The surface this nanobody covers on an IS110 family transposase is built from helices, the strands beside them and short loops. It mixes nonpolar side chains with charged and polar ones.

Target sequence: MKYYSGLDVSLKETFISIVDEKGKIVKEEVVASESDAIAKCLLDQDKRYEVIGIESGQLSISMCKELRSFGLPVVCVDARHMAAALDFFRN

Starting nanobody: EVQLQASGGGLVQAGGSLRLSCAASRSISNFLIMGWYRQAPGKQRELVASILDDGDLLYPDSVKGRFAISRDNAENTVYLQMNSLKPEDTAVYYCNTLTLSDERFWGQGTQVTVSS

Folding the sequences together gives this model.
């Protein structure tokens, strides 16, 4: 089963959504905007993520690099294109 | 309308290499994402490589370290270098794109067959 995640990173808190390959929301959670907190939430689900999208911004560049160091398939996408980009990756 | 022409498939022995090409009918500088997907008989289509307009790259674990996507803006072409090929890589390979206008386009598939 393939899963996808979207991250809405704010200065203090990050909203995490996880959906399955059919687009059904499996989980939503708010965590501190720190790479280890976000990674823990995602990895604790014991799911295989195909793509994890972060909306581009000042914090997203560094966060993307940090999350990749945990082995997560994270990409930065401009907010204007986020929905279309996730649909592209989902097939 | 964007036309994508994929080529470079063929028959190769396990351990071998192939390079796929995807030539675009318009400047690829207008593409947000270019990707390669594959589909084996009876299986769902799966992503094998993508490159974003900022140069970011994404590979699934099944091909990481073996496949490399690249682009040549002067030739309006995207490449997929496939090394250390395995029989499990046998599939029809498709290139596709998402433009900056959020439109999706697919190329024709090219068959890759890896024999043991």

Every structure here, and every gain, loss or tie, is a computational estimate rather than a measurement. Residues are numbered sequentially along each chain, not by an antibody scheme. Replacements are always in the nanobody, and the residues they contact belong to the target. Each variant is compared with the baseline, the best design up to that point.

## Variant 1: L52W + D56F

Leu52 and Asp56 sit in CDR2, with unknown contacts because the starting design cannot be placed reliably. The variant ranks better and becomes the baseline.

Trp52 lies against the target's Val75, Val77, Ala85 and Phe89, and Phe56 against Arg68, Pro73 and Val75. Large rings probably suit this mostly nonpolar patch, though their contributions cannot be separated.

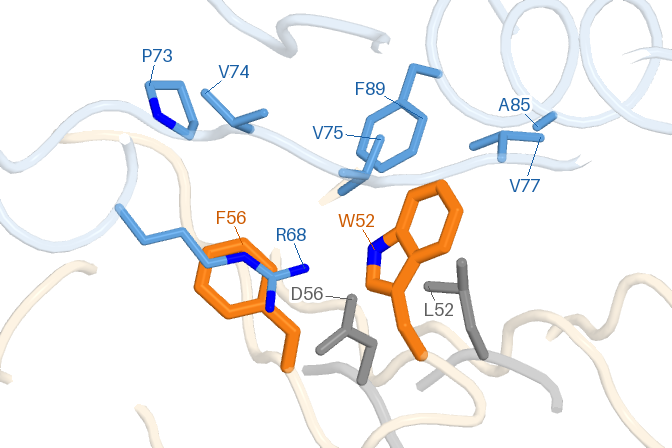
L52W + D56F near Arg68, Pro73, Val75 and Phe89, with old side chains gray, new ones orange and target residues blue. In every panel, a dashed line is a polar contact in that particular model; the text counts only contacts that most of the models share.

## Variant 2: F56Q + L98M

Phe56 rests on Arg68, Pro73 and Val75, while Leu98 in CDR3 meets Ala84 and Phe88. Predicted affinity is about the same, and the baseline stays.

Met98 keeps leucine's partners. Gln56 contacts Val75 and Cys76, hydrogen bonding to the latter's backbone. Salt bridges to the target's Arg48 and Arg68 disappear while other contacts form, so gains and losses may cancel.

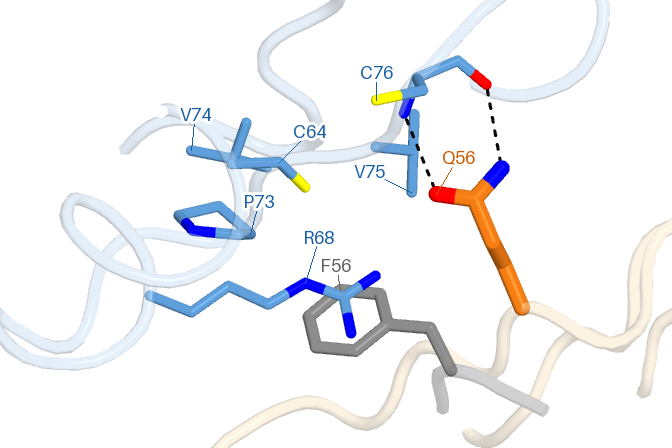
F56Q beside the target's Arg68, Pro73, Val75 and Cys76.

## Variant 3: L32W + G35N + S50P

In CDR1, Leu32 touches His81 and Gly35 grazes Phe88. Ser50 in CDR2 brushes Phe88 and Phe89. The variant ranks far worse.

No reliable pose emerges. Two replacements add bulk near the target, and proline restricts the backbone and removes a hydrogen bond donor, so any could be responsible.

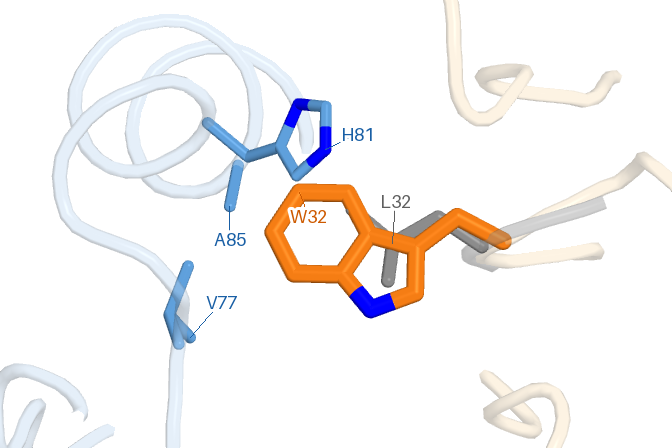
L32W overlaid on the baseline pose, near the target's Val77, His81 and Ala85.

## Variant 4: S50D + F56I + L58N

These CDR2 replacements involve Ser50, at the edge of Phe88 and Phe89; Phe56, on Arg68, Pro73 and Val75; and Leu58, on Val51, Pro73 and Phe89. Predicted affinity falls sharply.

The binding mode becomes uncertain. Aspartate and asparagine may be too polar for this greasy surface, where they would shed water with little in return.

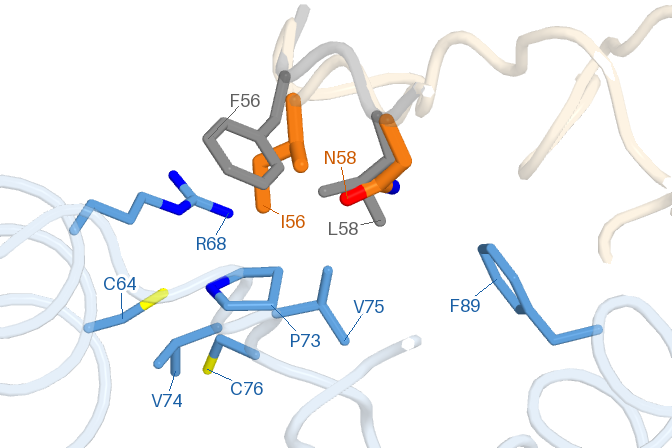
F56I + L58N overlaid on the baseline pose, near the target's Arg68, Pro73, Val75 and Phe89.

## Variant 5: F56L + L98I + L100Q

Phe56 covers Arg68, Pro73 and Val75. In CDR3, Leu98 contacts Ala84 and Phe88, and Leu100 just reaches His81. The combination is predicted to destabilize the complex.

Without a dependable pose, the cause is open. Even the two nonpolar swaps alter shape, removing a ring and moving a branch closer to the backbone.

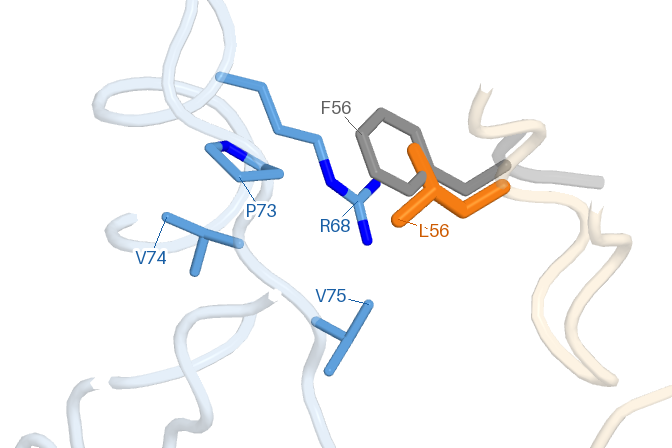
F56L beside the target's Arg68, Pro73 and Val75.

## Variant 6: L98F + R104I

Leu98 sits against Ala84 and Phe88. Arg104, also in CDR3, leans on Phe88 and hydrogen bonds to the backbone of Asp87 and Phe88. The pair is predicted to diminish binding greatly.

The nanobody has no clear placement. Phenylalanine may crowd the target helix, and isoleucine's side chain cannot make arginine's hydrogen bonds.

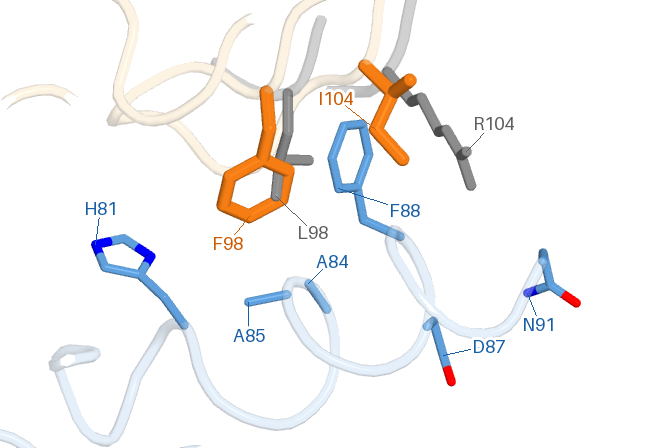
L98F + R104I near the target's Ala84, Asp87 and Phe88.

## Variant 7: L58E + D102G

Leu58 contacts Val51, Pro73 and Phe89. Asp102 in CDR3 touches Ala84 and His81, hydrogen bonding to the histidine. Predicted affinity is much lower.

The pose is unresolved. Glutamate would put a charge on a nonpolar patch, and glycine has no side chain to offer His81, so both plausibly contribute.

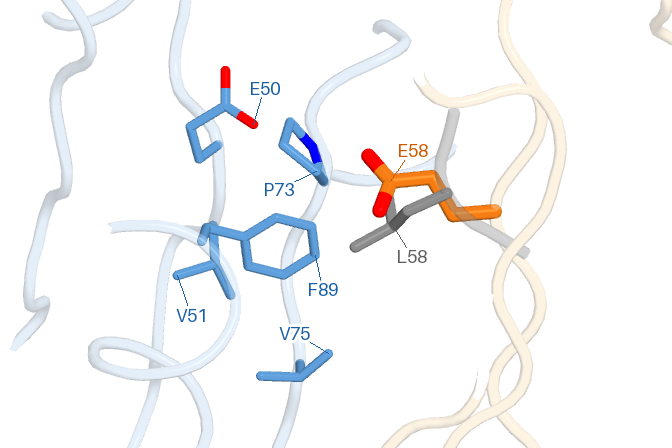
L58E near the target's Glu50, Val51, Pro73 and Phe89.

## Variant 8: D102N + R104Q

Asp102 hydrogen bonds to His81 and touches Ala84, while Arg104 engages Phe88 and the backbone of Asp87 and Phe88. Replacing both with neutral amides is predicted to stabilize the complex, and the pair is carried forward.

Asn102 retains the old contacts and adds a hydrogen bond to the Arg80 backbone, probably because an amide can donate where aspartate only accepts. Gln104 stays on Phe88 but now bonds to Asn91. The nanobody's Leu100 also settles against His81.

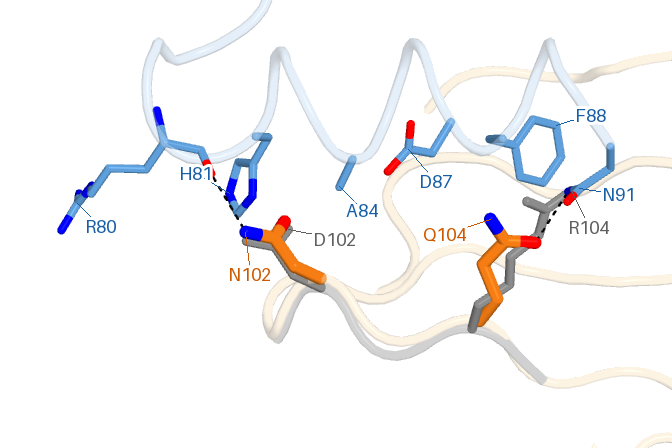
D102N + R104Q near the target's Arg80, His81, Phe88 and Asn91.

## Variant 9: L58F + N102Q

Leu58 rests on Pro73 and Phe89, and Asn102 bonds to His81 and the Arg80 backbone. With both side chains enlarged, the design ranks far worse.

No trustworthy pose remains. Glutamine's extra carbon could carry the amide past its partners, or the ring at 58 may not fit.

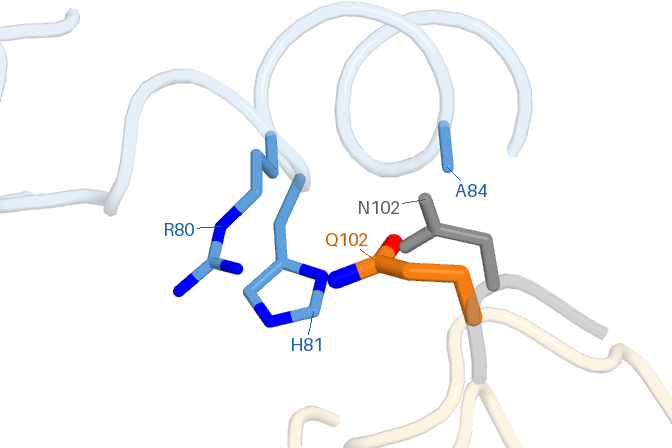
N102Q overlaid on the baseline pose, near the target's Arg80, His81 and Ala84.

## Variant 10: F56D + L58N

Phe56 and Leu58 flank Pro73, with the first also reaching Arg68 and Val75 and the second Phe89. Predicted affinity falls steeply.

The complex is poorly defined, as it was when the starting design had aspartate at 56. Removing nonpolar cover at both positions probably outweighs any attraction between aspartate and the target's Arg68.

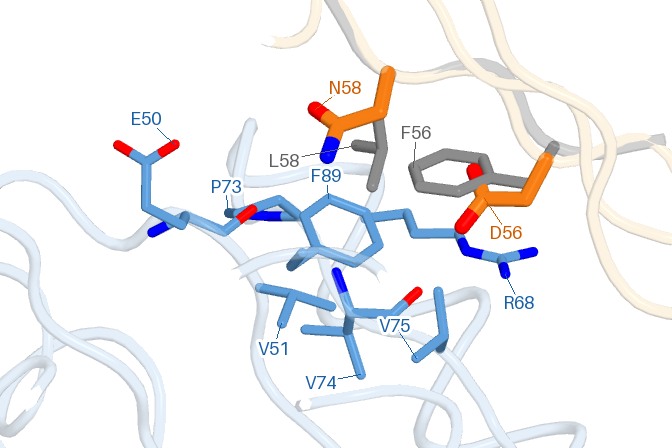
F56D + L58N overlaid on the baseline pose, near the target's Arg68, Pro73, Val75 and Phe89.

## Variant 11: L98Y + L100I

Leu98 nestles among Ala84, Ala85 and Phe88, and Leu100 lies on His81. The change is predicted to destabilize the complex severely.

The model gives no firm pose. Both variants with a ring at 98 have now fared badly, suggesting limited room, although each includes a second replacement.

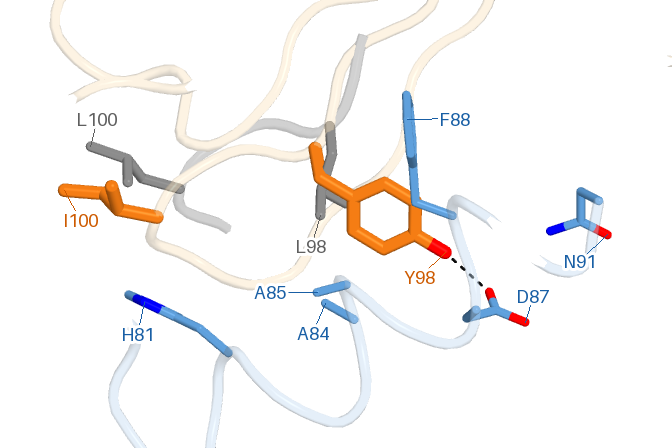
L98Y + L100I near the target's His81, Ala84, Ala85 and Phe88.

## Variant 12: L57R + L58I

In CDR2, Leu57 makes no lasting contact with the target, while Leu58 touches Pro73 and Phe89. Predicted affinity rises sharply, making this the baseline.

Arg57 also stays clear, and Ile58 contacts Pro73, so the contacts do not explain the gain. Arginine may suit an exposed position, or isoleucine's branching may steady the local backbone.

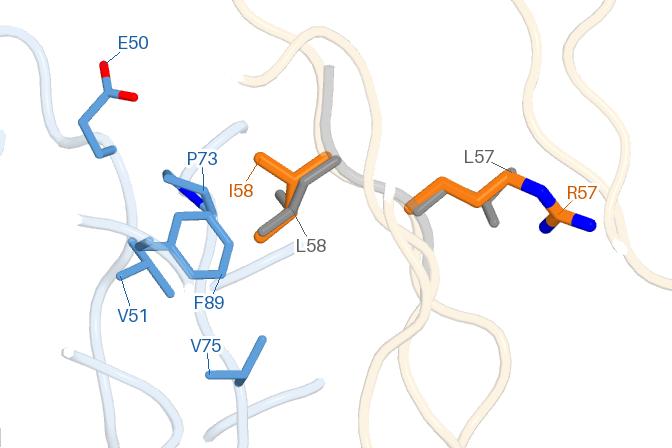
L57R + L58I near the target's Val51, Pro73 and Phe89.

## Variant 13: T97Y + T99D + L100F

In CDR3, Thr97 skims Phe88, Thr99 has no persistent partner, and Leu100 contacts His81. The trio is predicted to boost binding and joins the baseline.

Tyr97 still only skims Phe88, Asp99 makes no stable contact, and Phe100 rests on His81. The nanobody's Tyr37 and Asn96 gain hydrogen bonds to the target's Asn91. Ring-to-ring contact or a subtly reseated loop could account for the improvement.

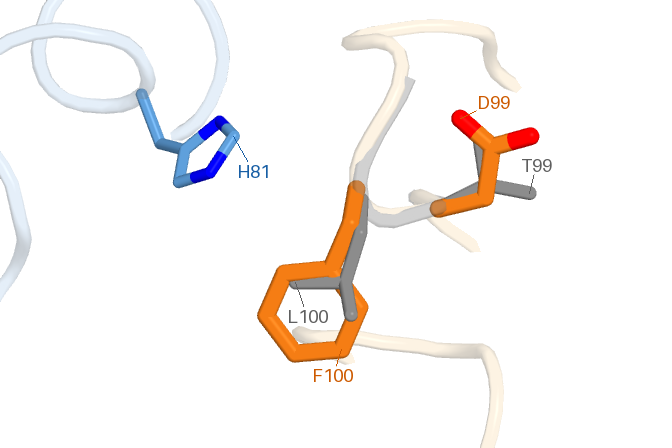
T99D + L100F near the target's His81.

## Variant 14: W52S + F56Y

Trp52 spans Val51, Val75, Ala85 and Phe89, beside Phe56 on Arg68, Pro73 and Val75. Predicted affinity is lower.

Ser52 only brushes Arg68. Tyr56 keeps Arg68 and Pro73, trades Val75 for Val74, and hydrogen bonds to the Leu72 backbone. Other nanobody residues pick up contacts with Val77 and Phe89, but probably cannot make up for the missing tryptophan.

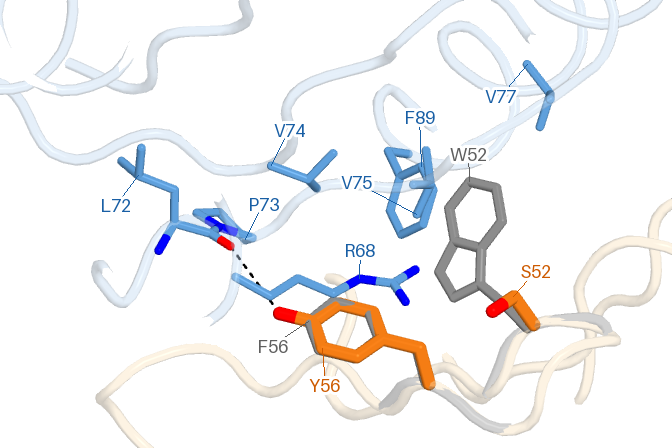
W52S + F56Y near the target's Arg68, Leu72, Val75 and Phe89.

## Variant 15: F56W + L98M

Phe56 lies across Arg68, Pro73 and Val75, and Leu98 across Ala84, Ala85 and Phe88. This variant ranks much worse.

Its placement is uncertain. Met98 was tolerated in variant 2, so suspicion falls on tryptophan's bulk at 56, though the baseline has since changed.

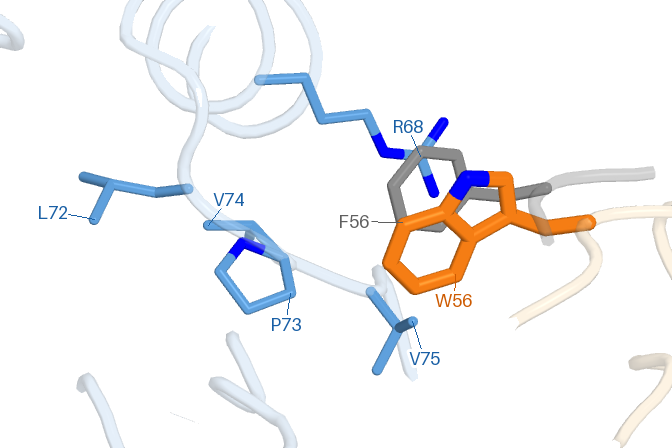
F56W beside the target's Arg68, Pro73 and Val75.

## Variant 16: D54E + N96R + Y97N

Asp54 in CDR2 forms a salt bridge with Arg68. In CDR3, Asn96 touches Phe88 and bonds to Asn91, while Tyr97 grazes Phe88. Together, the replacements are predicted to diminish binding substantially.

Glu54 keeps the bridge, Asn97 stays marginal, and Arg96 bonds to the Phe88 backbone. However, the hydrogen bonds to Asn91 from nanobody positions 37, 96 and 104 all vanish. The long arginine may disrupt this network.

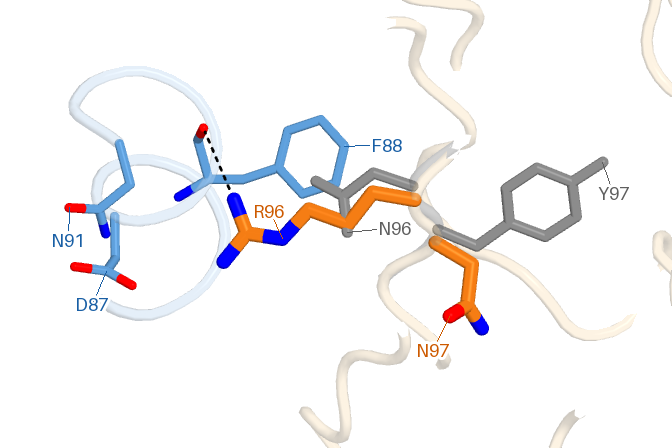
N96R + Y97N near the target's Asp87, Phe88 and Asn91.

## Variant 17: L32I + I58N + N96S

Leu32 meets His81, Ile58 meets Val51, Pro73 and Phe89, and Asn96 touches Phe88 and bonds to Asn91. Predicted affinity falls a long way.

As with every variant carrying Asn58, no convincing pose appears. Polarity there is a likely cost, and serine at 96 may be too short to reach Asn91.

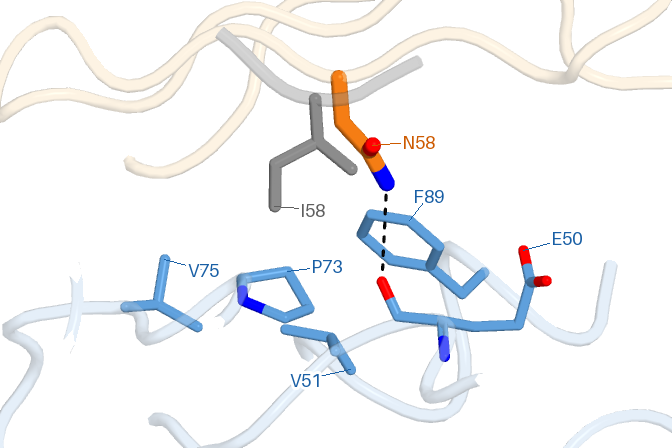
I58N near the target's Val51, Pro73 and Phe89.

## Variant 18: L32F + F56L + F100Y

Leu32 and Phe100 both contact His81, and Phe56 covers Arg68, Pro73 and Val75. The result ranks far worse.

Phe32 and Tyr100 still reach His81, but Leu56 and the nanobody's Ile58 both lose Pro73. Uncovering the proline may matter, although that alone hardly explains so large a drop.

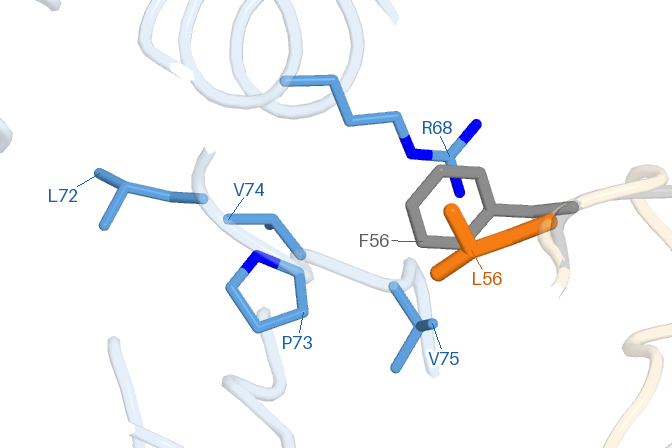
F56L near the target's Arg68, Pro73 and Val75.

## Variant 19: N102S + Q104R

Asn102 bonds to His81 and the Arg80 backbone, while Gln104 touches Phe88 and bonds to Asn91. Predicted affinity is lower.

Ser102 makes only glancing contacts. Arg104 forms a salt bridge with Asp87, but the nanobody's Tyr37 and Asn96 lose their bonds to Asn91. The new charge pair apparently does not repay the lost hydrogen bonds.

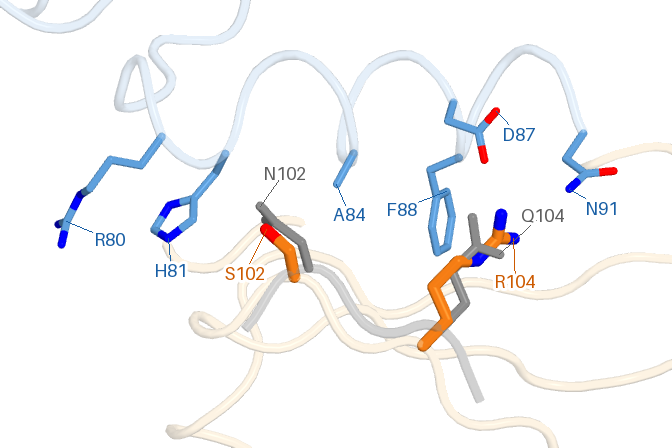
N102S + Q104R near the target's Arg80, His81, Asp87 and Asn91.

## What this target wants

The best design overall is variant 13, which carries L52W + D56F + L57R + L58I + T97Y + T99D + L100F + D102N + R104Q. It ranks far better than the start, and its interface is modelled with confidence.

Final nanobody: EVQLQASGGGLVQAGGSLRLSCAASRSISNFLIMGWYRQAPGKQRELVASIWDDGFRIYPDSVKGRFAISRDNAENTVYLQMNSLKPEDTAVYYCNYLDFSNEQFWGQGTQVTVSS

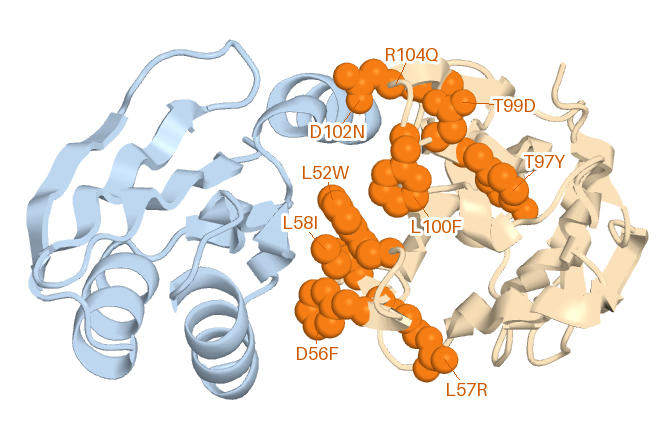
The final complex, with the target pale blue, the nanobody pale orange and side chains that differ from the start shown as orange spheres.

The predictions favor a nonpolar CDR2 face over the target's Val51, Pro73, Val75 and Phe89: tryptophan at 52, phenylalanine at 56 and isoleucine at 58. Glutamine at 56 ties in one combination, so that ring is not indispensable. At the rim, the nanobody's Asp54 and Asp61 pair with the target's Arg68 and Arg48.

Along the target helix, they favor a medium nonpolar side chain at 98 against Ala84, Ala85 and Phe88, which the nanobody's Ile33 and Leu47 also help cover. Leu32 and Phe100 rest on the target's His81. Neutral amides supply hydrogen bonds, from Asn102 to the target's Arg80 and His81, and from Asn96 and Gln104, joined by framework Tyr37, to its Asn91.

Because replacements always came in groups, the warnings are inferences. The predictions argue against polar residues at 58, rings at 98, tryptophan at 56, a small residue at 52, a longer or shorter side chain at 102, and anything that breaks the hydrogen bonds around the target's Asn91.